# Substitutions in a minibinder against a Caudoviricetes NifU domain protein

## The starting design

The starting design is a 71-residue minibinder of three helices, modelled with its second and third helices lying against a largely helical surface. Its target is the NIF system FeS cluster assembly NifU N-terminal domain-containing protein from Caudoviricetes, possibly represented here by a single domain.

Target sequence: MAIQFRTQEIYANDLEVGDSFLYRDQYICTIEGIEDRGDKSLLLRVVSTTFGGMDLRFDVILRNWDVATVVIAQVGGCGSATHHEFQELVDQLRKLVKDAKGMAKLEHEKLSLWGEGYFQGKEAAFSLAAQWIEELI

Starting binder sequence: SAREITRRRLDEIDSPAFQMAARIILSNLRFAGIAGQEEGPKSPAEAEKVKEQNADEVLDLVEKYYEKANQ

Here is the predicted structure of the unmutated complex.
Amino acid sequence: MAIQFRTQEIYANDLEVGDSFLYRDQYICTIEGIEDRGDKSLLLRVVSTTFGGMDLRFDVILRNWDVATVVIAQVGGCGSATHHEFQELVDQLRKLVKDAKGMAKLEHEKLSLWGEGYFQGKEAAFSLAAQWIEELI
Amino acid sequence: SAREITRRRLDEIDSPAFQMAARIILSNLRFAGIAGQEEGPKSPAEAEKVKEQNADEVLDLVEKYYEKANQ
């Protein structure tokens, strides 16, 4: 079965150590270190495993607003799953979606733009996560 | 160091399936939370605190079902 990657575009400023991203649309690079250069750019120390299994380490410089294609998960690679517990996790995530929707509404009523946006973000994140995890079952 | 604790907790989940689930939830929280806020966090300290709180919430959740699966 071919391995597919779930990806998402993110500004470089939001990258973290341990993230993997597509470098030049060909190489999966994992971040081992991030240094703020102080001029609105980042020095990323990365490792990429070659086709022959040898690790290559090098530096990537990105501006804070450059867009990176981050690899989130490998779809279709979920091993022997405890199917029941995954379904329960999905159900709990969907409950958290409902909770976040309710909290966003309360923040809206308080005229809290930041709070409303925060809980709307959680609502979307949990909903998408539940969908993706369910697809692995 | 909160990031190291999160990484260590994630690595301690000895199940590729539950690790994948945790990574999916964490990634979606990070990306959708940023995209869903009109102005974003007010300061780097507030942004870091929110990330820590979200990571703890996700790890607590996934660890619960991981432990349940292993009894």
């Amino acid at each position: 079965m071919a391995i597919q990657f779930r990806t998402q575009e993110i500004y470089a400023n939001d990258l973290e150590v341990g993230d993997s991203f597509l470098y030049r649309d060909q190489y999966i690079c994992t971040i081992e270190g991030i240094e703020d250069r102080g001029d609105k750019s980042l020095l990323l120390r990365v490792v990429s495993t070659t086709f022959g299994g040898m690790d290559l380490r090098f530096d990537v410089i990105l501006r804070n607003w450059d867009v990176a294609t981050v690899v989130i998960a490998q779809v279709g690679g979920c091993g022997s799953a405890t199917h029941h517990e995954f379904q329960e996790l999905v159900d709990q995530l969907r409950k958290l979606v409902k909770d976040a929707k309710g909290m966003a509404k309360l923040e809206h009523e308080k005229l809290s733009l930041w709070g409303e946006g925060y809980f709307q973000g959680k609502e979307a994140a949990f909903s998408l996560a539940a969908q993706w995890i369910e697809e692995l079952i | 160091s909160a990031r190291e604790i999160t990484r260590r907790r994630l690595d301690e989940i000895d199940s590729p399936a539950f690790q994948m689930a945790a990574r999916i939830i964490l990634s979606n929280l990070r990306f959708a939370g940023i995209a869903g806020q009109e102005e974003g966090p007010k300061s780097p300290a507030e942004a870091e605190k929110v990330k820590e709180q979200n990571a703890d919430e996700v790890l607590d959740l996934v660890e619960k079902y991981y432990e349940k699966a292993n009894q």

On binder helix 2, Ala21, Ile24, Ile25 and Leu29 cover a nonpolar patch that includes target Phe126, Ala129 and Ile133. Helix 3 runs from target Tyr118 and Lys122 toward Leu89 and Glu88.

The variants form a ranked series, each made from the running best and compared with it. All structures and outcomes are computed, and none comes from an experiment.

## The target-facing side of helix 2

Round 1 changes binder isoleucine 25 to arginine and isoleucine 34 to valine. Ile25 sits among target Leu93, Phe126, Ala129 and Ile133, while Ile34 touches target Asp14. Adding the pair is predicted to make binding much weaker, and it is not retained. The variant cannot be placed reliably on the target. Burying a charge among nonpolar side chains is the likeliest cause, although neither substitution is tested alone.

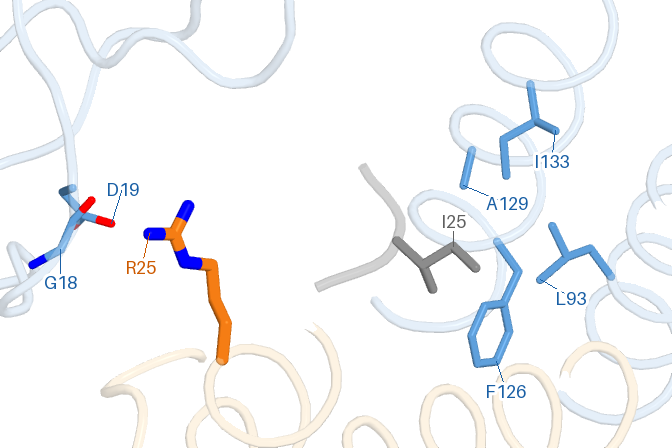
Isoleucine 25 (gray) to arginine (orange), overlaid on the earlier pose, with target residues including Leu93, Phe126, Ala129 and Ile133 in blue. The close-ups each come from a single predicted structure, whose polar contacts are dashed; only those that persist from model to model count as bonds in the text.

Round 2 changes binder leucine 29 to tyrosine and glutamine 37 to leucine. Leu29 contacts target Lys122, Ala125 and Phe126, and Gln37 both rests against and hydrogen-bonds to target Trp114. In predicted binding, the variant is inferior to the running best. Tyr29 keeps the same neighbours, while Leu37 touches target Trp114 and Gly117 but cannot form the hydrogen bond. That loss, or crowding by the larger ring at position 29, may be responsible.

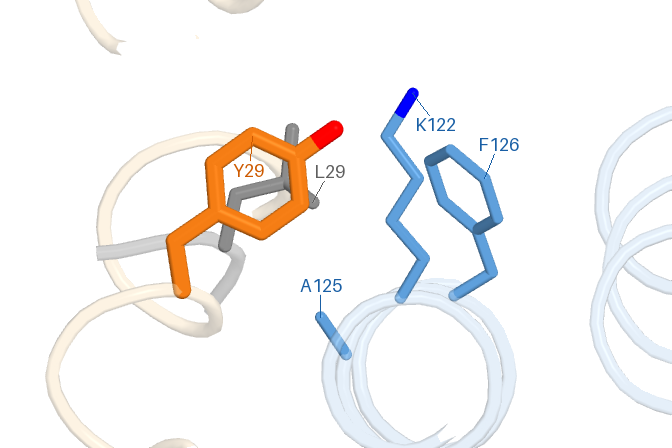
Leucine 29 to tyrosine, beside target Lys122, Ala125 and Phe126.

Round 3 changes binder glycine 33 to leucine and glutamate 57 to tyrosine. Gly33 has no stable partner, whereas Glu57 forms a salt bridge with target Lys122. The variant behaves as a compromised binder in the prediction and is set aside. It docks differently, with Leu33 on target Thr82, His83 and Phe86, and Tyr57 on target Ile3, Gly77 and Cys78. Removing the salt bridge may help unseat the original arrangement.

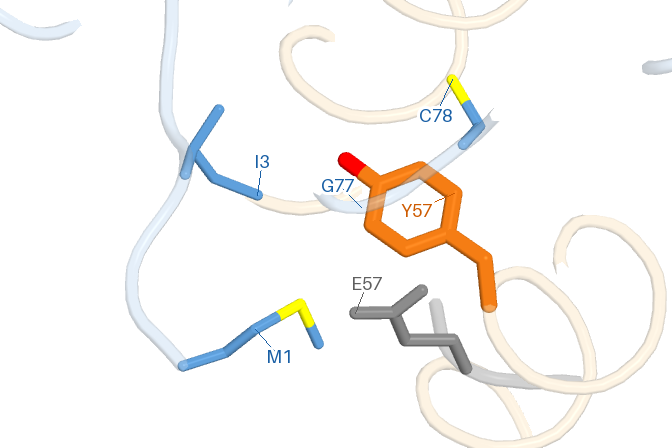
Glutamate 57 to tyrosine, with the old binder overlaid on the new pose, near target Ile3, Gly77 and Cys78.

## Along helix 3

Round 4 changes binder asparagine 54, which hydrogen-bonds to target Tyr118, to aspartate. Introducing this substitution greatly raises the predicted affinity, and the variant becomes the running best. Asp54 preserves the hydrogen bond and adds a salt bridge to target Lys122, probably because a carboxylate of nearly the same shape as the amide can serve both partners. The binder also shifts, and its Arg7 replaces Arg30 in pairing with target Glu16.

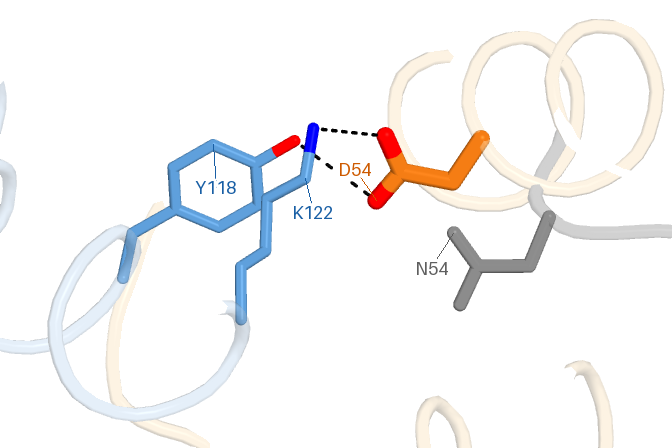
Asparagine 54 to aspartate, with target Tyr118 and Lys122.

Round 5 changes binder tyrosine 65, which lies across target Glu88, Leu89 and Gln92, to valine. This leaves a weaker predicted binder, so tyrosine stays. Val65 reaches only Glu88 and Leu89, and the pose moves. A short, branched side chain probably covers this helical surface less well than a ring, and valine is also a relatively poor helix former.

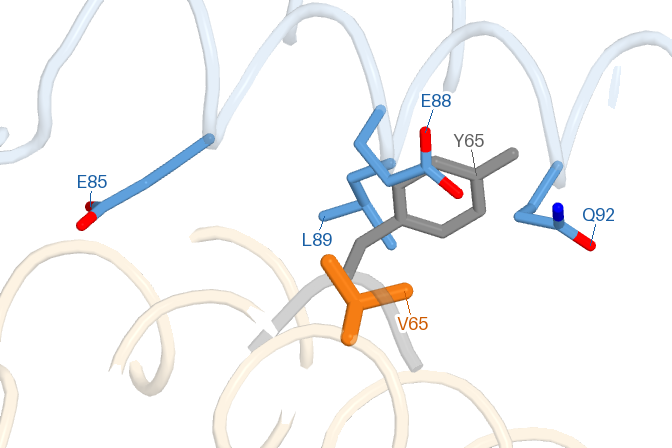
Tyrosine 65 to valine, facing target Glu85, Glu88, Leu89 and Gln92.

## The surfaces around target Gly121 and Leu89

Round 6 changes binder phenylalanine 31 to isoleucine and glycine 33 to tyrosine. In the running best, Phe31 touches target Tyr11 and Trp65, and Gly33 still lacks a partner. Adding these substitutions is expected to make binding tighter, and both are carried forward. In a shifted pose, Ile31 lies over target Gly121 and Tyr33 meets target Tyr118. Glycine leaves room for an aliphatic group to approach the target helix, and the two tyrosines offer each other broad ring surfaces. Either contact could contribute to the gain.

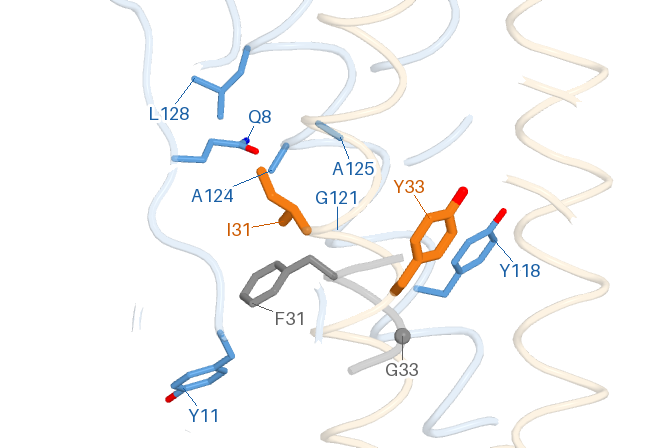
Phenylalanine 31 to isoleucine and glycine 33 to tyrosine, near target Tyr11, Tyr118, Gly121 and Ala125.

Round 7 changes binder alanine 21, which contacts target Phe86 and Ile133, to methionine. Modelled binding is on par with the running best, which keeps its alanine. Met21 retains both neighbours and also reaches target Leu89. The site appears to have spare room, but the cost of ordering a flexible side chain may offset the added packing.

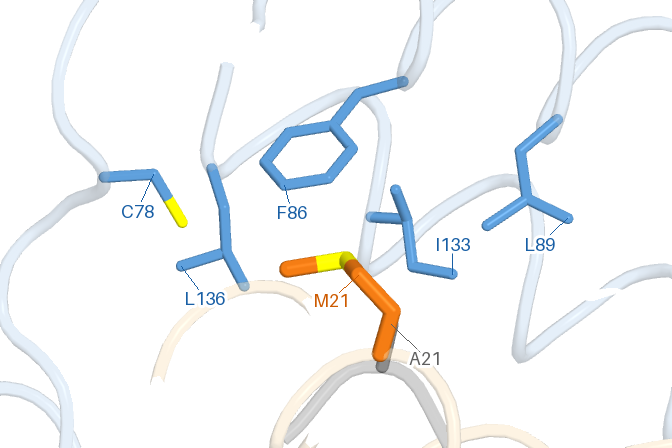
Alanine 21 to methionine, among target Phe86, Leu89, Ile133 and Leu136.

Round 8 changes binder glutamate 57, now only grazing target Lys122, to aspartate. The variant is computed to behave as an equivalent binder and is not adopted. The shorter Asp57 makes no persistent contact. With binder Asp54 already paired to the lysine, a second acid probably contributes little.

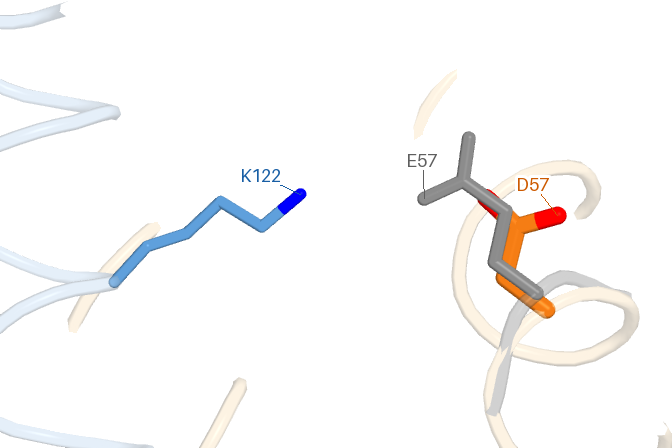
Glutamate 57 to aspartate, near target Lys122.

Round 9 changes binder tyrosine 65, which in the current pose touches target Glu88 and Leu89, to phenylalanine. Introducing it keeps the predicted affinity about the same, and the running best stands. Phe65 contacts both residues and target Gln92 as well. Together with the valine variant, this suggests that the ring matters more than its hydroxyl.

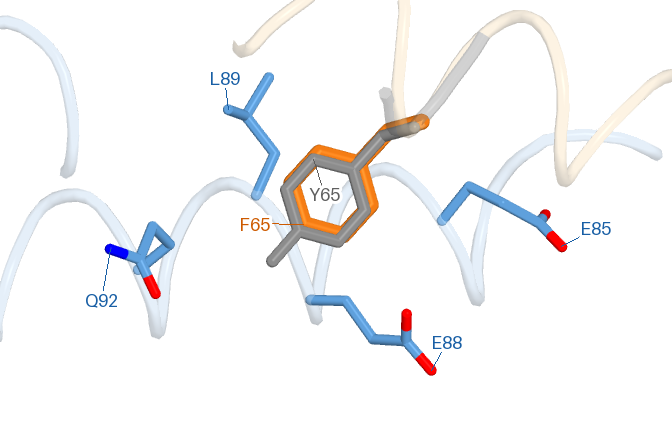
Tyrosine 65 to phenylalanine, facing target Glu85, Glu88, Leu89 and Gln92.

Round 10 changes binder isoleucine 31 to arginine and alanine 69 to aspartate. The original residues rest on target Gly121 and Glu85, respectively. The pair leaves a far weaker binder in the model and is dropped. The pose shifts, Arg31 finds no lasting partner, and Asp69 remains against Glu85. Lost nonpolar packing and repulsion between the two acids are both plausible causes.

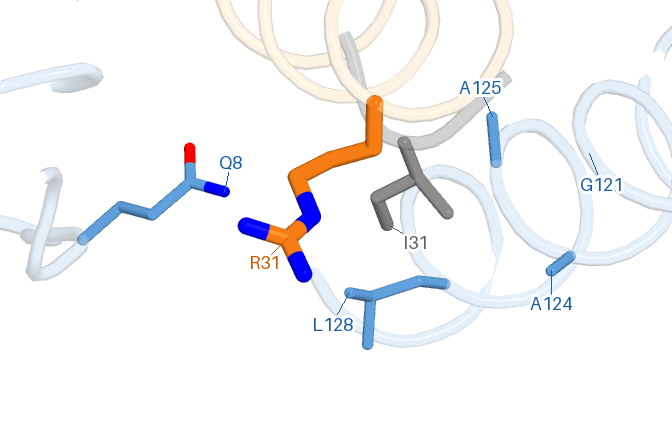
Isoleucine 31 to arginine, near target Gly121, Ala124, Ala125 and Leu128.

## The patches around target Leu93 and Tyr118

Round 11 changes binder tyrosine 33 to phenylalanine and leucine 61 to tyrosine. Tyr33 lies against target Tyr118, and Leu61 against target Leu89 and Gln92. Predicted binding is far inferior to that of the running best. No dependable complex emerges, so there are no new contacts to interpret. A rigid ring may not fit the space leucine occupies, though a role for the lost hydroxyl at position 33 cannot be excluded.

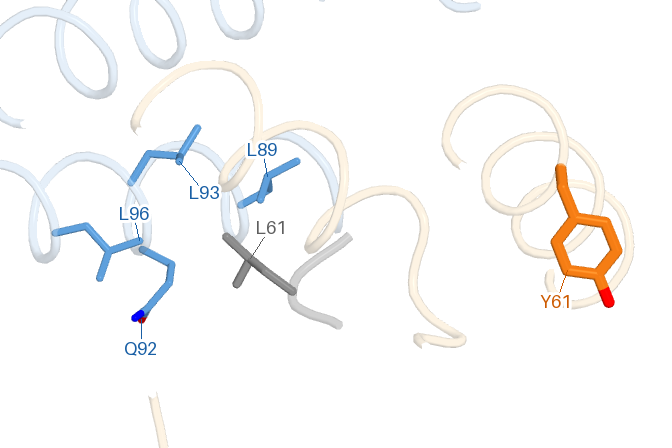
Leucine 61 to tyrosine, overlaid on the earlier pose, with target Leu89, Gln92, Leu93 and Leu96.

Round 12 changes binder isoleucine 25 to threonine and glycine 40 to leucine. Ile25 still nestles among target Leu93, Phe126, Ala129 and Ile133, while Gly40, in a loop, brushes target Leu113 and Trp114. The variant is modelled as a severely compromised binder and is discarded. Its position on the target is uncertain. Threonine and arginine both bring polarity to position 25, and both variants fare badly, which suggests a need for a nonpolar residue. Replacing the flexible glycine could also strain the loop.

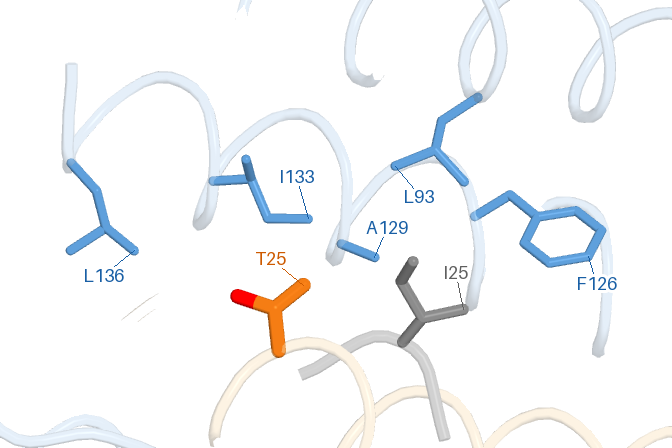
Isoleucine 25 to threonine, overlaid on the earlier pose, among target Leu93, Phe126, Ala129 and Ile133.

Round 13 changes binder alanine 32 to isoleucine and lysine 42 to phenylalanine. Ala32 fits between target Tyr118, Gly121 and Lys122, and the loop residue Lys42 leans on target Trp114. The variant behaves as a poorer predicted binder and is not kept. Ile32 has the same neighbours as alanine, Phe42 loses the tryptophan contact, and binder Leu29 moves off target Lys122. Crowding at position 32 or the lost loop contact could explain the decline.

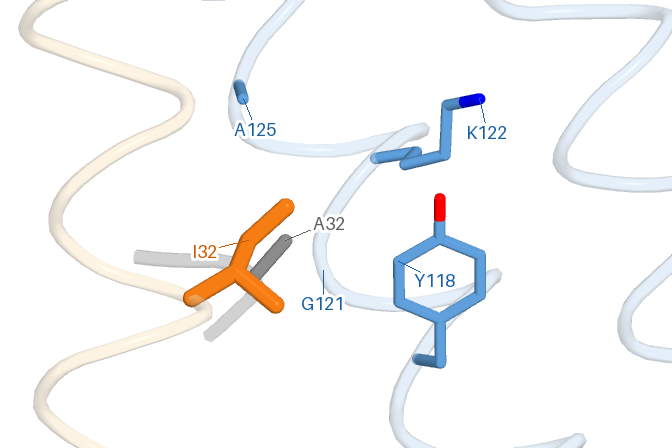
Alanine 32 to isoleucine, against target Tyr118, Gly121, Lys122 and Ala125.

Round 14 changes binder leucine 61, the partner of target Leu89 and Gln92, to aspartate. Introducing this single substitution sharply lowers the computed affinity, so leucine remains. The model finds no convincing binding mode. A short, charged side chain presumably gives up hydrophobic packing and is costly to strip of water beside the target's leucines.

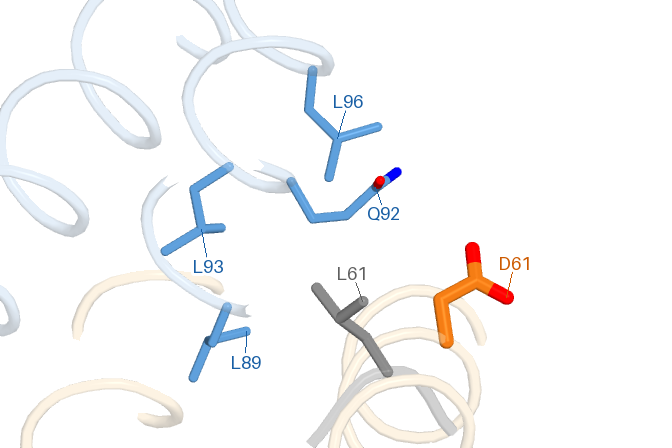
Leucine 61 to aspartate, overlaid on the earlier pose, with target Leu89, Gln92, Leu93 and Leu96.

## The target helix from Leu113 to Lys122

Round 15 changes binder alanine 32 to leucine and lysine 42 to methionine. As before, Ala32 contacts target Tyr118, Gly121 and Lys122, and Lys42 contacts target Trp114. The substitutions are predicted to leave a weaker binder, and neither is retained. Both new residues keep those partners, yet binder Leu29 again parts from Lys122. Because the tryptophan contact survives this time, excess bulk at position 32 is the simplest explanation shared with round 13, although no variant isolates it.

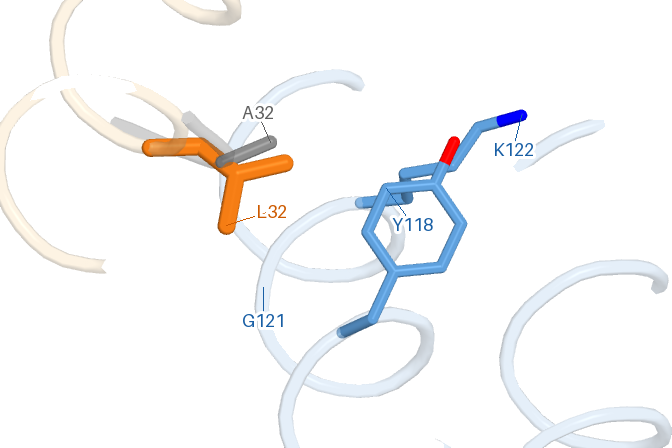
Alanine 32 to leucine, against target Tyr118, Gly121 and Lys122.

Round 16 changes binder glutamate 39 to lysine and alanine 47 to valine. Glu39, on helix 2, touches target Leu113, while Ala47, on helix 3, has no consistent contact. Adding the pair is expected to tighten binding, and the variant becomes the running best. Lys39 contacts target Leu113 and Gly117 and forms a salt bridge with Glu116, while Val47 reaches target Trp114. The charge reversal probably turns repulsion into attraction, and valine adds nonpolar surface against the indole ring. Their separate contributions are unknown.

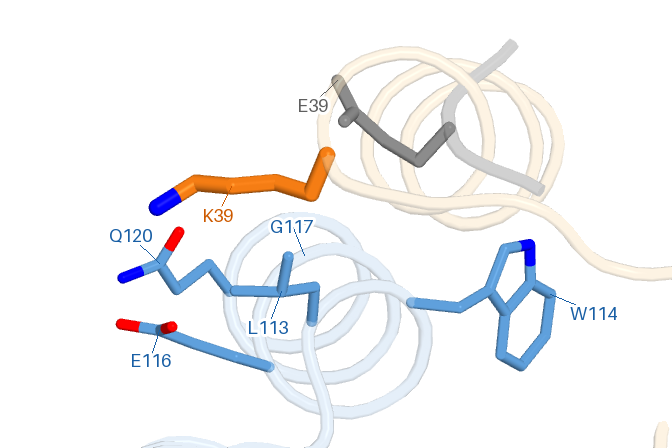
Glutamate 39 to lysine, near target Leu113, Trp114, Glu116 and Gly117.

## The complete interface

The best design overall is that of round 16, whose predicted binding is far better than that of the start. It carries phenylalanine 31 to isoleucine, glycine 33 to tyrosine, glutamate 39 to lysine, alanine 47 to valine and asparagine 54 to aspartate.

Final binder sequence: SAREITRRRLDEIDSPAFQMAARIILSNLRIAYIAGQEKGPKSPAEVEKVKEQDADEVLDLVEKYYEKANQ

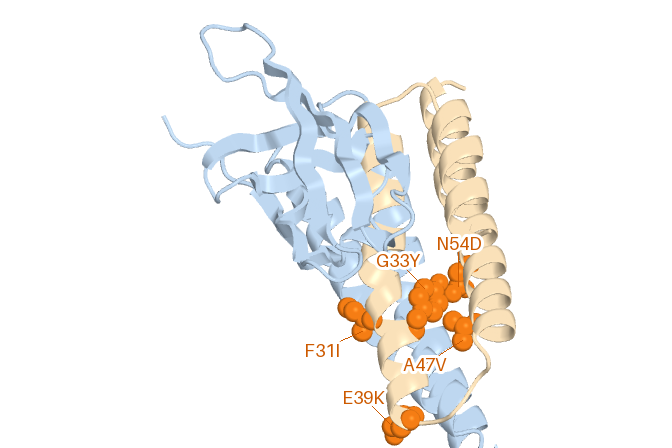
The final complex, with the target in pale blue, the binder in pale orange and the side chains that differ from the start as orange spheres.

The predictions favor a nonpolar core, with binder Ile25 against target Leu93, Phe126, Ala129 and Ile133, and binder Leu61 against target Leu89. Nearby, binder position 65 does about equally well with tyrosine or phenylalanine, and position 21 with alanine or methionine. Over target Tyr118 and Gly121, paired substitutions point to an aliphatic residue at binder position 31, a small one at 32 and tyrosine at 33.

Around this core, the predictions favor complementary charges. The clearest case is binder Asp54, which engages both target Tyr118 and Lys122. Binder Lys39 by target Glu116 and binder Val47 on target Trp114 are supported as a pair. The predictions disfavor aspartate at binder position 61 and valine at 65. Less certainly, because other substitutions accompany them, they also argue against polar residues at 25, arginine at 31, bulk at 32, tyrosine at 61 and an acid at 69 facing target Glu85.